User: The target is large ribosomal subunit protein eL30 from Methanothrix thermoacetophila: MINIDRALRSSIRTGKVVLGSNSSLEHGLRGDAKLIIYASDCPEHVRQKLRSLEVPVYAYQSSGRDLGAACGKPFPVAALAVIEPGDSEIMALLREIRGVANE

The starting antibody Fv is: VH: QVQLVQSGAEVKKPGASVKVSCKASGYTFTDYSIHWVRQAPGQGLEWMGYIYPINGEAKYHQNFKDRVTMTRDTSISTAYMELSRLRSDDTAVYYCARSGSRPDVRTWIAYWGQGTTVTVSS VL: DIVMSQSPSSLSASVGDRVTITCKSSQSLFVDILNVNLLAWYQQKPGKSPKLLIYWGSSRLSGVPDRFSGSGSGTDFTLTISSLQPEDFATYYCQQRADGYTFGQGTKLEIK

The two are predicted to dock like this:
């Protein structure tokens, strides 16, 4: 199991991550988002839009305040999109979830 | 040069299952979803669903979700579509397809396999 | 489900004609934050795989002749071929991607 908070900070430092629900939706619709992560308190209508995208989506197990802190920001983040993971292990989240089913 | 090469034609009886393969080359297989679209003789295009190869997650059209299974094997860059409980009206050409490579086309189906004819007859 | 309805189902035309094909969706395909429509047009010739022509409602794919144009917004869309060429006789499909990737029933364009 990866440390998601550390992986997020690494992606922000070495890759490209966009923060915010509208930015995440925009990049998901454009197709350059590789992974979308949303907080546990992300509004339902936003979650529904994000889940309808052709992008893998991961539910962060804590609040937007905690997700914002994980990104090194002083503000809540309801959702974010990973455009380029950089040196981060962040994409391993997807393989961990599906690894047994796809061997 | 993105290529999607599909398995050969199949003849099946009603009630059987068919599994069509789609081998991808010329790109990083896990970076793009694979769509499946079918076309009955003389009819229009019917989207069946897609699979995202990095995690194997699939989304199916309501008309197929209880009979279709989409899978992949990332070690050989191959996607699969299996349709079960076949009926005569499942006779069609089945296509796999991928979105475009450029950022502005990445969410639009642009590369198509050659198609696989599946005939369901008694 | 978003239903895509094309009109006409078929038409006959001559080389050089201007033709229009319409597509209506049961729900708006317009996306405010991008100011675009989630609508594409495909061309398919007999025995061949479909070919993408137009995406985002009006953007022409590289290599597609400029006689092809897409217009419209929301629920009503038009594909126009300004001067029909022999290679344009085919079936044309609109396709939405707001909820799934459903296609219209097709419009068959035949040579007169």
């Amino acid at each position: 199991m990866i440390n998601i908070d550390r992986a997020l900070r690494s992606s922000i430092r070495t890759g490209k991550v966009v923060l915010g629900s509208n930015s995440s939706l925009e990049h998901g619709l454009r197709g350059d988002a590789k992974l979308i992560i949303y907080a546990s308190d992300c509004p339902e209508h936003v979650r529904q839009k994000l889940r309808s995208l052709e992008v893998p989506v991961y539910a962060y197990q804590s609040s937007g305040r905690d997700l914002g802190a994980a990104c090194g920001k002083p503000f809540p983040v309801a959702a974010l999109a990973v455009i380029e993971p950089g040196d981060s292990e962040i994409m391993a989240l997807l393989r961990e979830i599906r690894g047994v089913a796809n061997e | 040069q993105v290529q999607l090469v599909q398995s050969g034609a199949e003849v099946k009886k009603p009630g059987a299952s068919v599994k069509v393969s789609c081998k991808a080359s010329g790109y990083t297989f896990t970076d793009y979803s694979i769509h499946w679209v079918r076309q009955a003789p003389g009819q229009g295009l019917e989207w069946m669903g897609y699979i995202y190869p990095i995690n194997g997650e699939a989304k199916y059209h309501q008309n197929f979700k209880d009979r279709v299974t989409m899978t992949r094997d990332t070690s050989i860059s191959t996607a699969y579509m299996e349709l079960s409980r076949l009926r005569s009206d499942d006779t069609a050409v089945y296509y796999c397809a991928r979105s475009g490579s450029r950022p502005d086309v990445r969410t639009w189906i642009a590369y198509w396999g050659q198609g696989t004819t599946v005939t369901v007859s008694s | 489900d978003i239903v895509m309805s094309q009109s006409p189902s078929s038409l006959s035309a001559s080389v050089g004609d201007r033709v229009t094909i319409t597509c209506k969706s049961s729900q708006s395909l317009f996306v405010d934050i991008l100011n675009v429509n989630l609508l594409a047009w495909y061309q398919q010739k007999p025995g061949k795989s479909p070919k993408l022509l137009i995406y985002w409602g009006s953007s022409r794919l590289s290599g597609v002749p400029d006689r092809f144009s897409g217009s419209g917004s929301g629920t009503d869309f038009t594909l126009t071929i300004s001067s029909l060429q022999p290679e344009d006789f085919a079936t044309y499909y609109c396709q939405q991607r707001a909820d799934g990737y459903t296609f219209g029933q097709g419009t068959k364009l035949e040579i007169k």

Where do they meet?

Expert: The structures are modeled, so every effect on binding here is a prediction, not a measurement. Numbering runs sequentially along each chain.

The light chain covers a target helix bearing Leu25, Glu26 and Leu29, with light Ile33, Leu34, Leu38 and Trp56 supplying nonpolar surface. Target Glu54, in a loop, takes hydrogen bonds from heavy Ser33, heavy His35 and light Tyr101. Heavy CDR-H2 extends across target Pro56 and Leu94.

User: What does heavy N55D do in the first round?

Expert: It underperforms the start in silico. Heavy Asn55 rests against target Leu94 and hydrogen-bonds through its backbone to target Arg98. Aspartate has nearly the same shape but carries a charge, which may be costly beside a leucine. The variant cannot be placed reliably, so that is an inference.

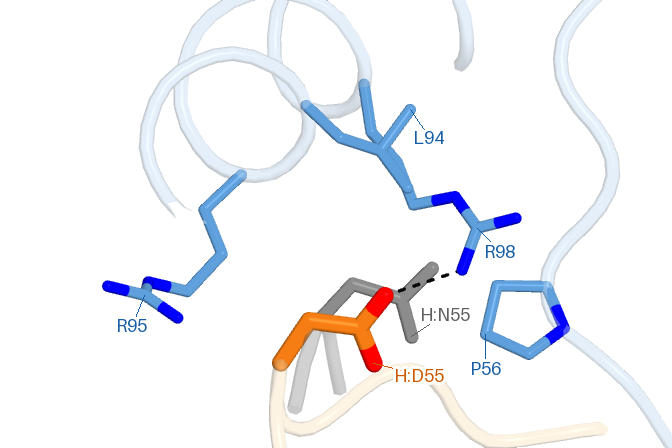
Heavy N55D near target Pro56, Leu94 and Arg98, with the old side chain gray, the new one orange and target residues blue. Dashes in these pictures mark polar contacts in a single prediction; the discussion ignores those that don't recur across predictions.

User: And light I33L + R97A?

Expert: The pair is predicted to be very harmful. Light Ile33 in CDR-L1 lies against target Leu25 and Glu26, while light Arg97 in CDR-L3 hydrogen-bonds to the backbone of target Leu29. Alanine's side chain cannot make that bond, but the new contacts are uncertain and neither mutation is isolated.

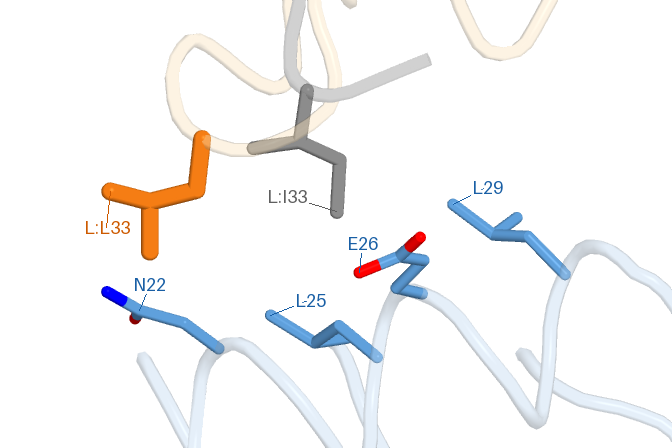
Light I33L beside target Leu25, Glu26 and Leu29.

User: How about heavy Y52D?

Expert: This is expected to be a much weaker binder. The ring of heavy Tyr52 in CDR-H2 sits on target Pro56. No dependable pose emerges with aspartate, which is probably too short and polar to cover the proline.

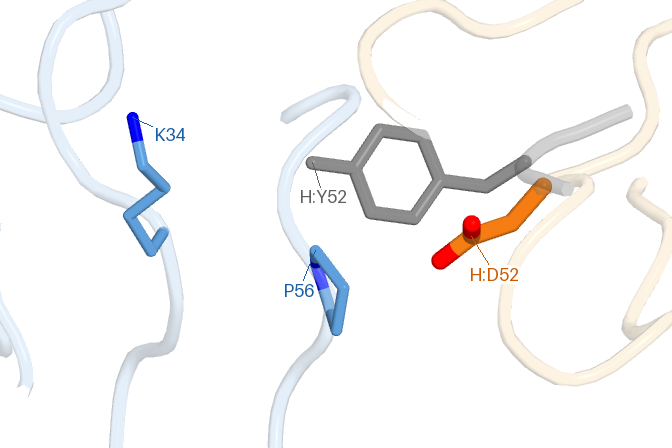
Heavy Y52D with target Lys34 and Pro56.

User: What comes of heavy E57T + light R97H?

Expert: It underperforms badly in silico. Heavy Glu57 in CDR-H2 only grazes target Arg98, whereas light Arg97 bonds to the target backbone. Histidine may not reach as far, though two mutations and an unresolved pose leave the cause open.

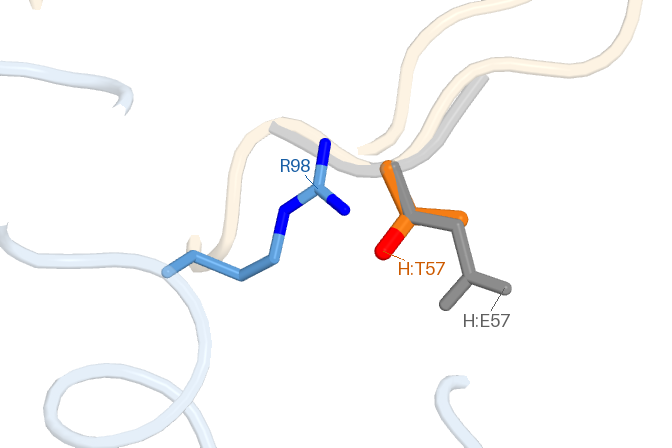
Heavy E57T near target Arg98, overlaid on the earlier design's pose.

User: And light R97F alone?

Expert: A much weaker binder is expected. Phenylalanine keeps some of arginine's bulk but has neither its charge nor a donor for the backbone of target Leu29. Its placement is uncertain, but this single mutation suggests that size alone cannot replace arginine.

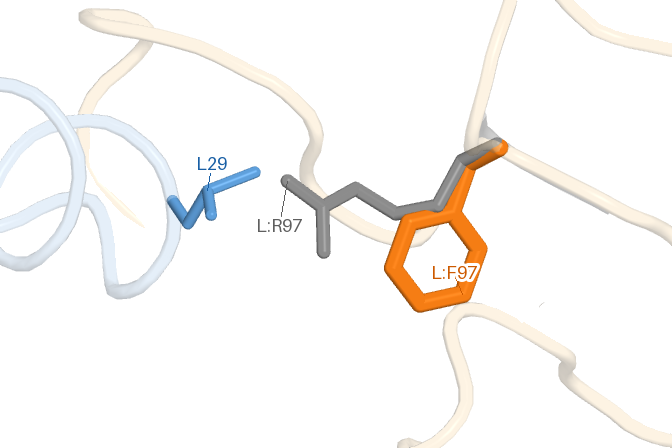
Light R97F near target Leu29, superimposed on the earlier design's pose.

User: What about heavy K59L?

Expert: It is predicted to be harmful. Heavy Lys59 in CDR-H2 only brushes target Ser52, and the leucine variant has no trustworthy pose. A positive charge is removed, but the contacts do not explain the loss.

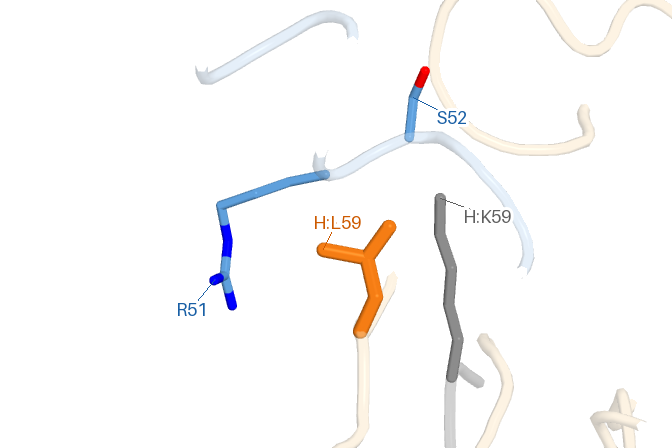
Heavy K59L beside target Arg51 and Ser52.

User: How does light L38W fare?

Expert: In silico it underperforms by a wide margin. Light Leu38 in CDR-L1 makes a nonpolar contact with target Leu29. Tryptophan's double ring may be too large for that space, although the model offers no firm geometry to show it.

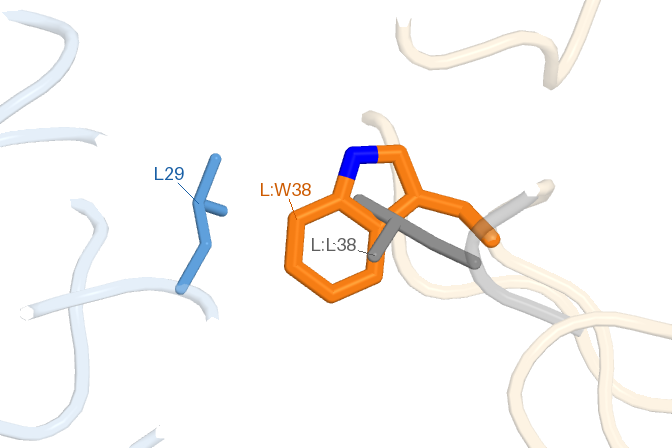
Light L38W with target Leu29.

User: And light I33R + R97I?

Expert: Together they are predicted to be strongly harmful. One puts a charge where light Ile33 meets target Leu25 and Glu26; the other removes the donor to target Leu29's backbone. Arginine could in principle pair with target Glu26, but no reliable pose supports that, and either mutation may contribute.

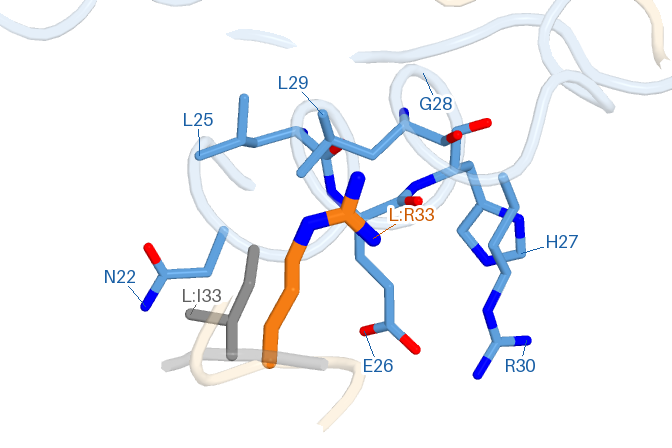
Light I33R near target Leu25, Glu26 and Leu29, laid onto the earlier design's pose.

User: What does heavy E57D + light L38I give?

Expert: It is expected to be a far weaker binder. The acid that skims target Arg98 gets shorter, and the side chain against target Leu29 now branches nearer its backbone. Both mutations preserve chemical character, so shape may matter, but the arrangement is unresolved and their effects cannot be separated.

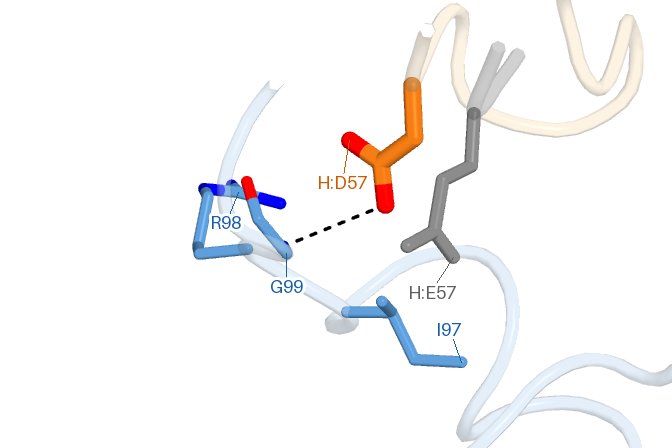
Heavy E57D beside target Ile97, Arg98 and Gly99.

User: And heavy S33Y + T107E?

Expert: This variant underperforms severely in silico. Heavy Ser33 in CDR-H1 hydrogen-bonds to target Glu54, and heavy Thr107 in CDR-H3 to the backbone of target Leu29. Tyrosine might crowd the first site, while glutamate cannot donate a bond to a backbone carbonyl. Without a settled pose, both remain possibilities.

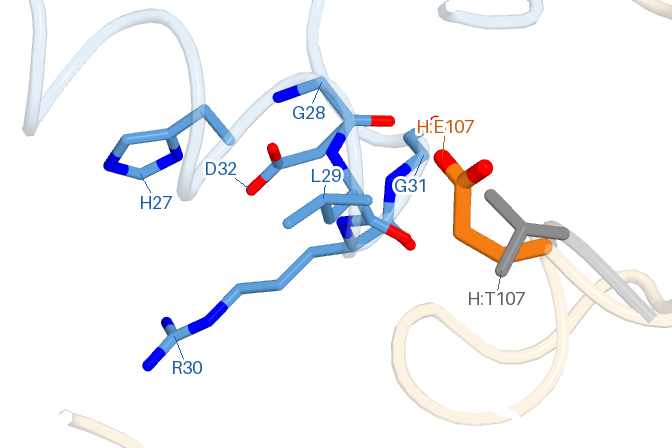
Heavy T107E near target Leu29, Arg30 and Asp32, overlaid on the earlier design's pose.

User: What happens with heavy N55E?

Expert: The mutation is predicted to be harmful. Glutamate puts a longer, charged side chain where heavy Asn55 meets target Leu94 and Arg98, and its own contacts are uncertain. Since aspartate also underperforms, negative charge beside the leucine seems a likelier cause than length, even with an arginine nearby.

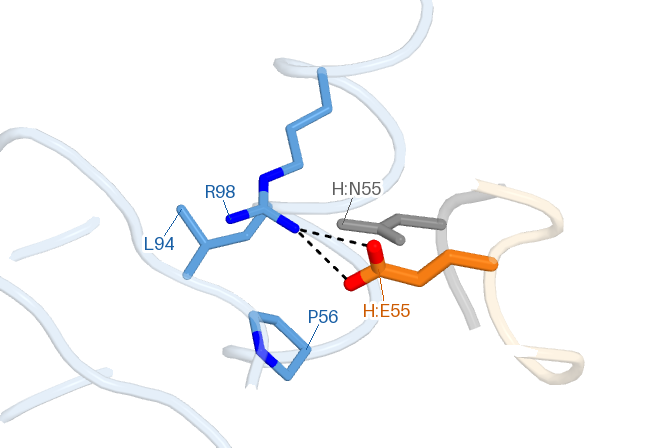
Heavy N55E near target Pro56, Leu94 and Arg98.

User: What about heavy E57S + S99N?

Expert: It outperforms the start in silico and becomes the running best, so both mutations carry forward. Heavy Ser99 in CDR-H3 has no lasting target contact, but the longer asparagine hydrogen-bonds to target Glu54, joining the donors around that carboxylate. Heavy Ser57 grazes target Arg98 as glutamate does. The new bond is a plausible explanation, though neither mutation is tested alone.

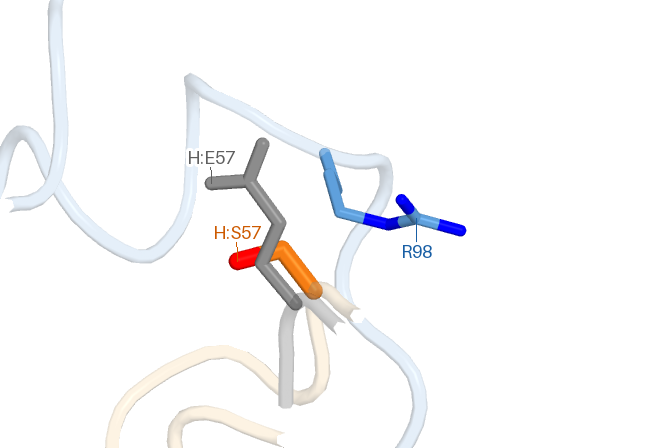
Heavy E57S beside target Arg98.

User: And light R97F on this background?

Expert: It is again predicted to be very harmful. Light Arg97 makes only a glancing contact with target Leu29 in the running best, yet the phenylalanine variant cannot be positioned with confidence. Arginine's charge or its support of neighboring loops may matter beyond the hydrogen bond.

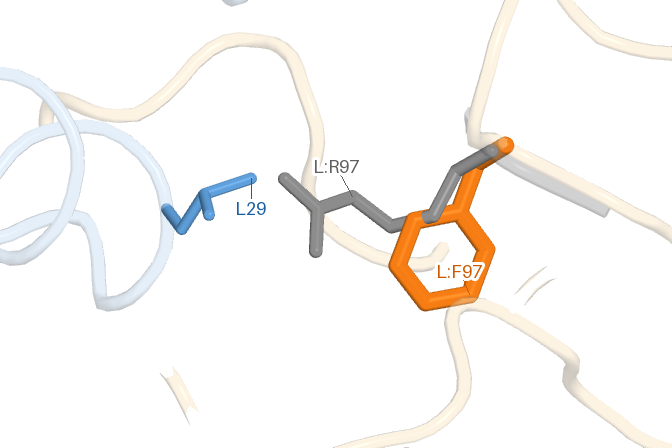
Light R97F with target Leu29, superimposed on the earlier design's pose.

User: How does light I33W + W56V do?

Expert: A far weaker binder than the running best is expected. Light Ile33, against target Leu25 and Glu26, gains considerable bulk, while light Trp56 in CDR-L2, at the fringe of target Leu29, loses its rings. Either could disturb the fit along the helix; the new contacts are uncertain.

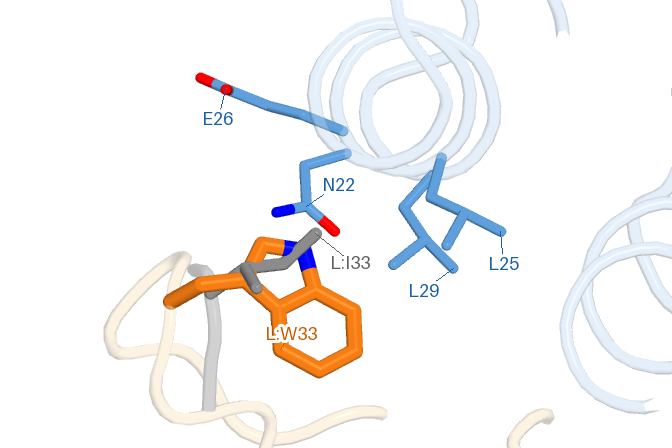
Light I33W beside target Leu25, Glu26 and Leu29.

User: What about heavy Y52F?

Expert: It greatly outperforms the running best in silico and is kept. Heavy Tyr52 here lies across target Glu54, Val55 and Pro56 and hydrogen-bonds to the Glu54 backbone. Phenylalanine keeps the packing and gives up the bond, while heavy Arg106 eases away from target Gly31.

The contacts alone do not explain the gain. Perhaps taking the hydroxyl out of water costs more than its bond repays. Alongside the aspartate result, this suggests the ring is the useful part.

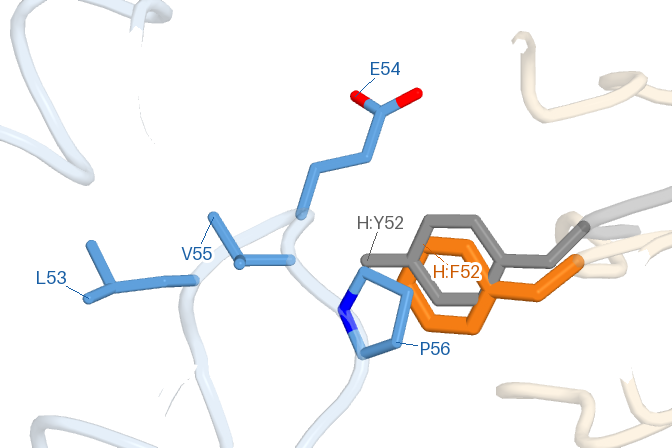
Heavy Y52F with target Glu54, Val55 and Pro56.

User: And heavy R106N + light L34W?

Expert: The combination is predicted to be markedly harmful. In CDR-H3, heavy Asn106 packs against target Gly31 and bonds to its backbone, where arginine hardly touches. In CDR-L1, light Trp34 keeps leucine's contacts with target Glu26 and Arg30 and adds a bond to the Glu26 backbone, but loses target Leu29. Heavy Ile54 also gains contact with target Arg95.

Added contacts evidently need not improve the prediction. Poorer coverage of target Leu29 may outweigh them, though losing the arginine could also matter.

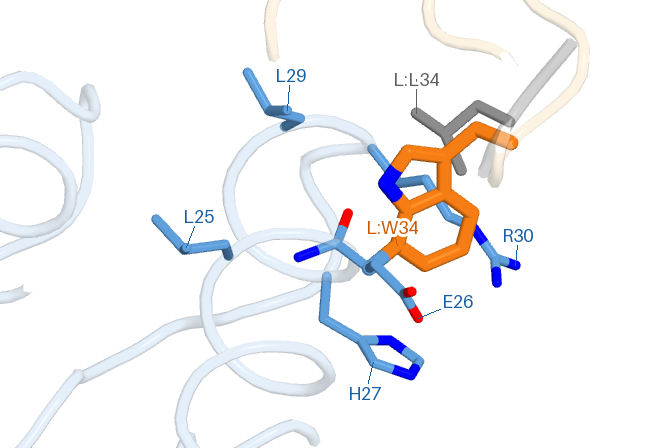
Light L34W beside target Glu26, Leu29 and Arg30.

User: What does light L34V + V36K do?

Expert: It is expected to be a stronger binder, and both mutations join the running best. Light Val34 keeps leucine's contacts with target Glu26, Leu29 and Arg30 using a smaller side chain. Light Val36 has no steady contact, and its lysine replacement just reaches target Arg30. Heavy Arg106 settles back onto target Gly31. A neater fit or a more polar loop edge might help, but the round cannot distinguish them.

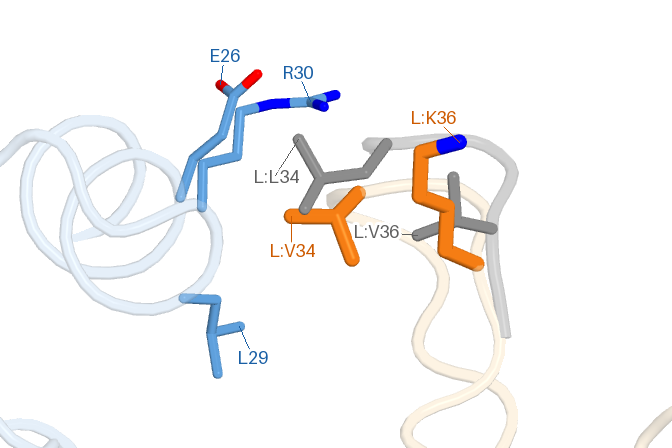
Light L34V + V36K with target Glu26, Leu29 and Arg30.

User: And heavy N55T + light L38F?

Expert: The pair is predicted to be harmless but no improvement, so the running best stands. Heavy Thr55 keeps asparagine's contact with target Leu94, and light Phe38 presses on target Leu29, which leucine now only brushes. Heavy Thr107 gains bonds to the backbone of target Leu29 and Arg30. However, light Arg97 loses its bond to target Leu29, and light Lys36 sits close to the like-charged target Arg30. These shifts may cancel.

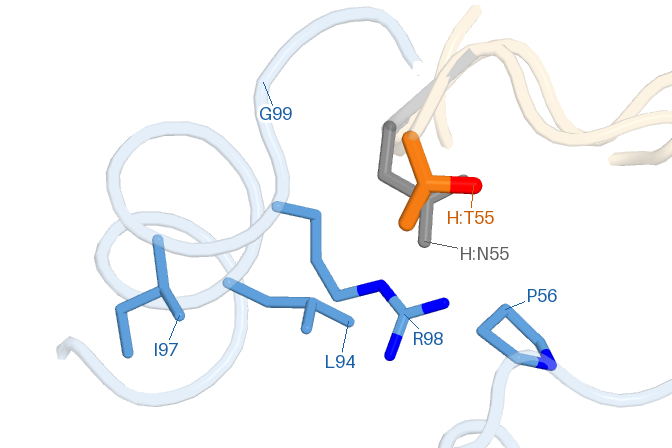
Heavy N55T near target Pro56, Leu94 and Arg98.

User: Which design is best overall?

Expert: The one with heavy Y52F + E57S + S99N and light L34V + V36K. It has a confidently modeled interface and is expected to be a much stronger binder than the start: VH: QVQLVQSGAEVKKPGASVKVSCKASGYTFTDYSIHWVRQAPGQGLEWMGYIFPINGSAKYHQNFKDRVTMTRDTSISTAYMELSRLRSDDTAVYYCARNGSRPDVRTWIAYWGQGTTVTVSS VL: DIVMSQSPSSLSASVGDRVTITCKSSQSLFVDIVNKNLLAWYQQKPGKSPKLLIYWGSSRLSGVPDRFSGSGSGTDFTLTISSLQPEDFATYYCQQRADGYTFGQGTKLEIK

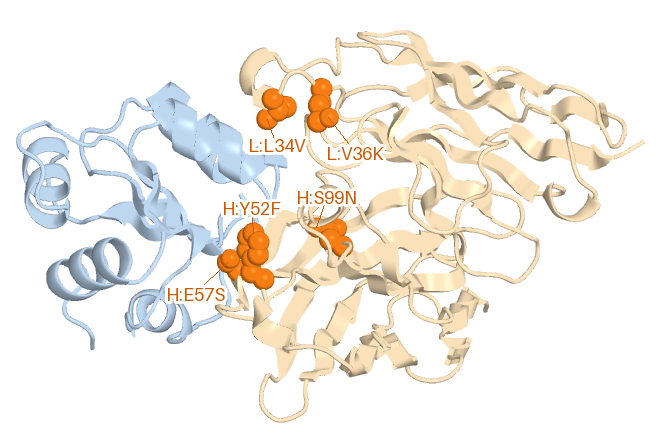
The final complex, with the target pale blue, the binder pale orange and side chains that differ from the start as orange spheres.

User: What does this target want from a binder?

Expert: The predictions favor hydrogen-bond donors around target Glu54, from heavy Ser33, His35 and Asn99 and light Tyr101, with heavy Tyr50 bonding to the backbone of neighboring target Leu53. They favor phenylalanine at heavy 52 over target Pro56, and uncharged side chains at heavy 54 and 55 against target Leu94. Around target Leu29, they favor compact nonpolar residues at light 33 and 34, and arginine at light 97.

They disfavor aspartate at heavy 52, acids at heavy 55, leucine at heavy 59, tryptophan at light 38 and every variant that replaces light Arg97. Bulky replacements at heavy 33 or light 33 and 34 also look risky, though that evidence comes only from paired mutations.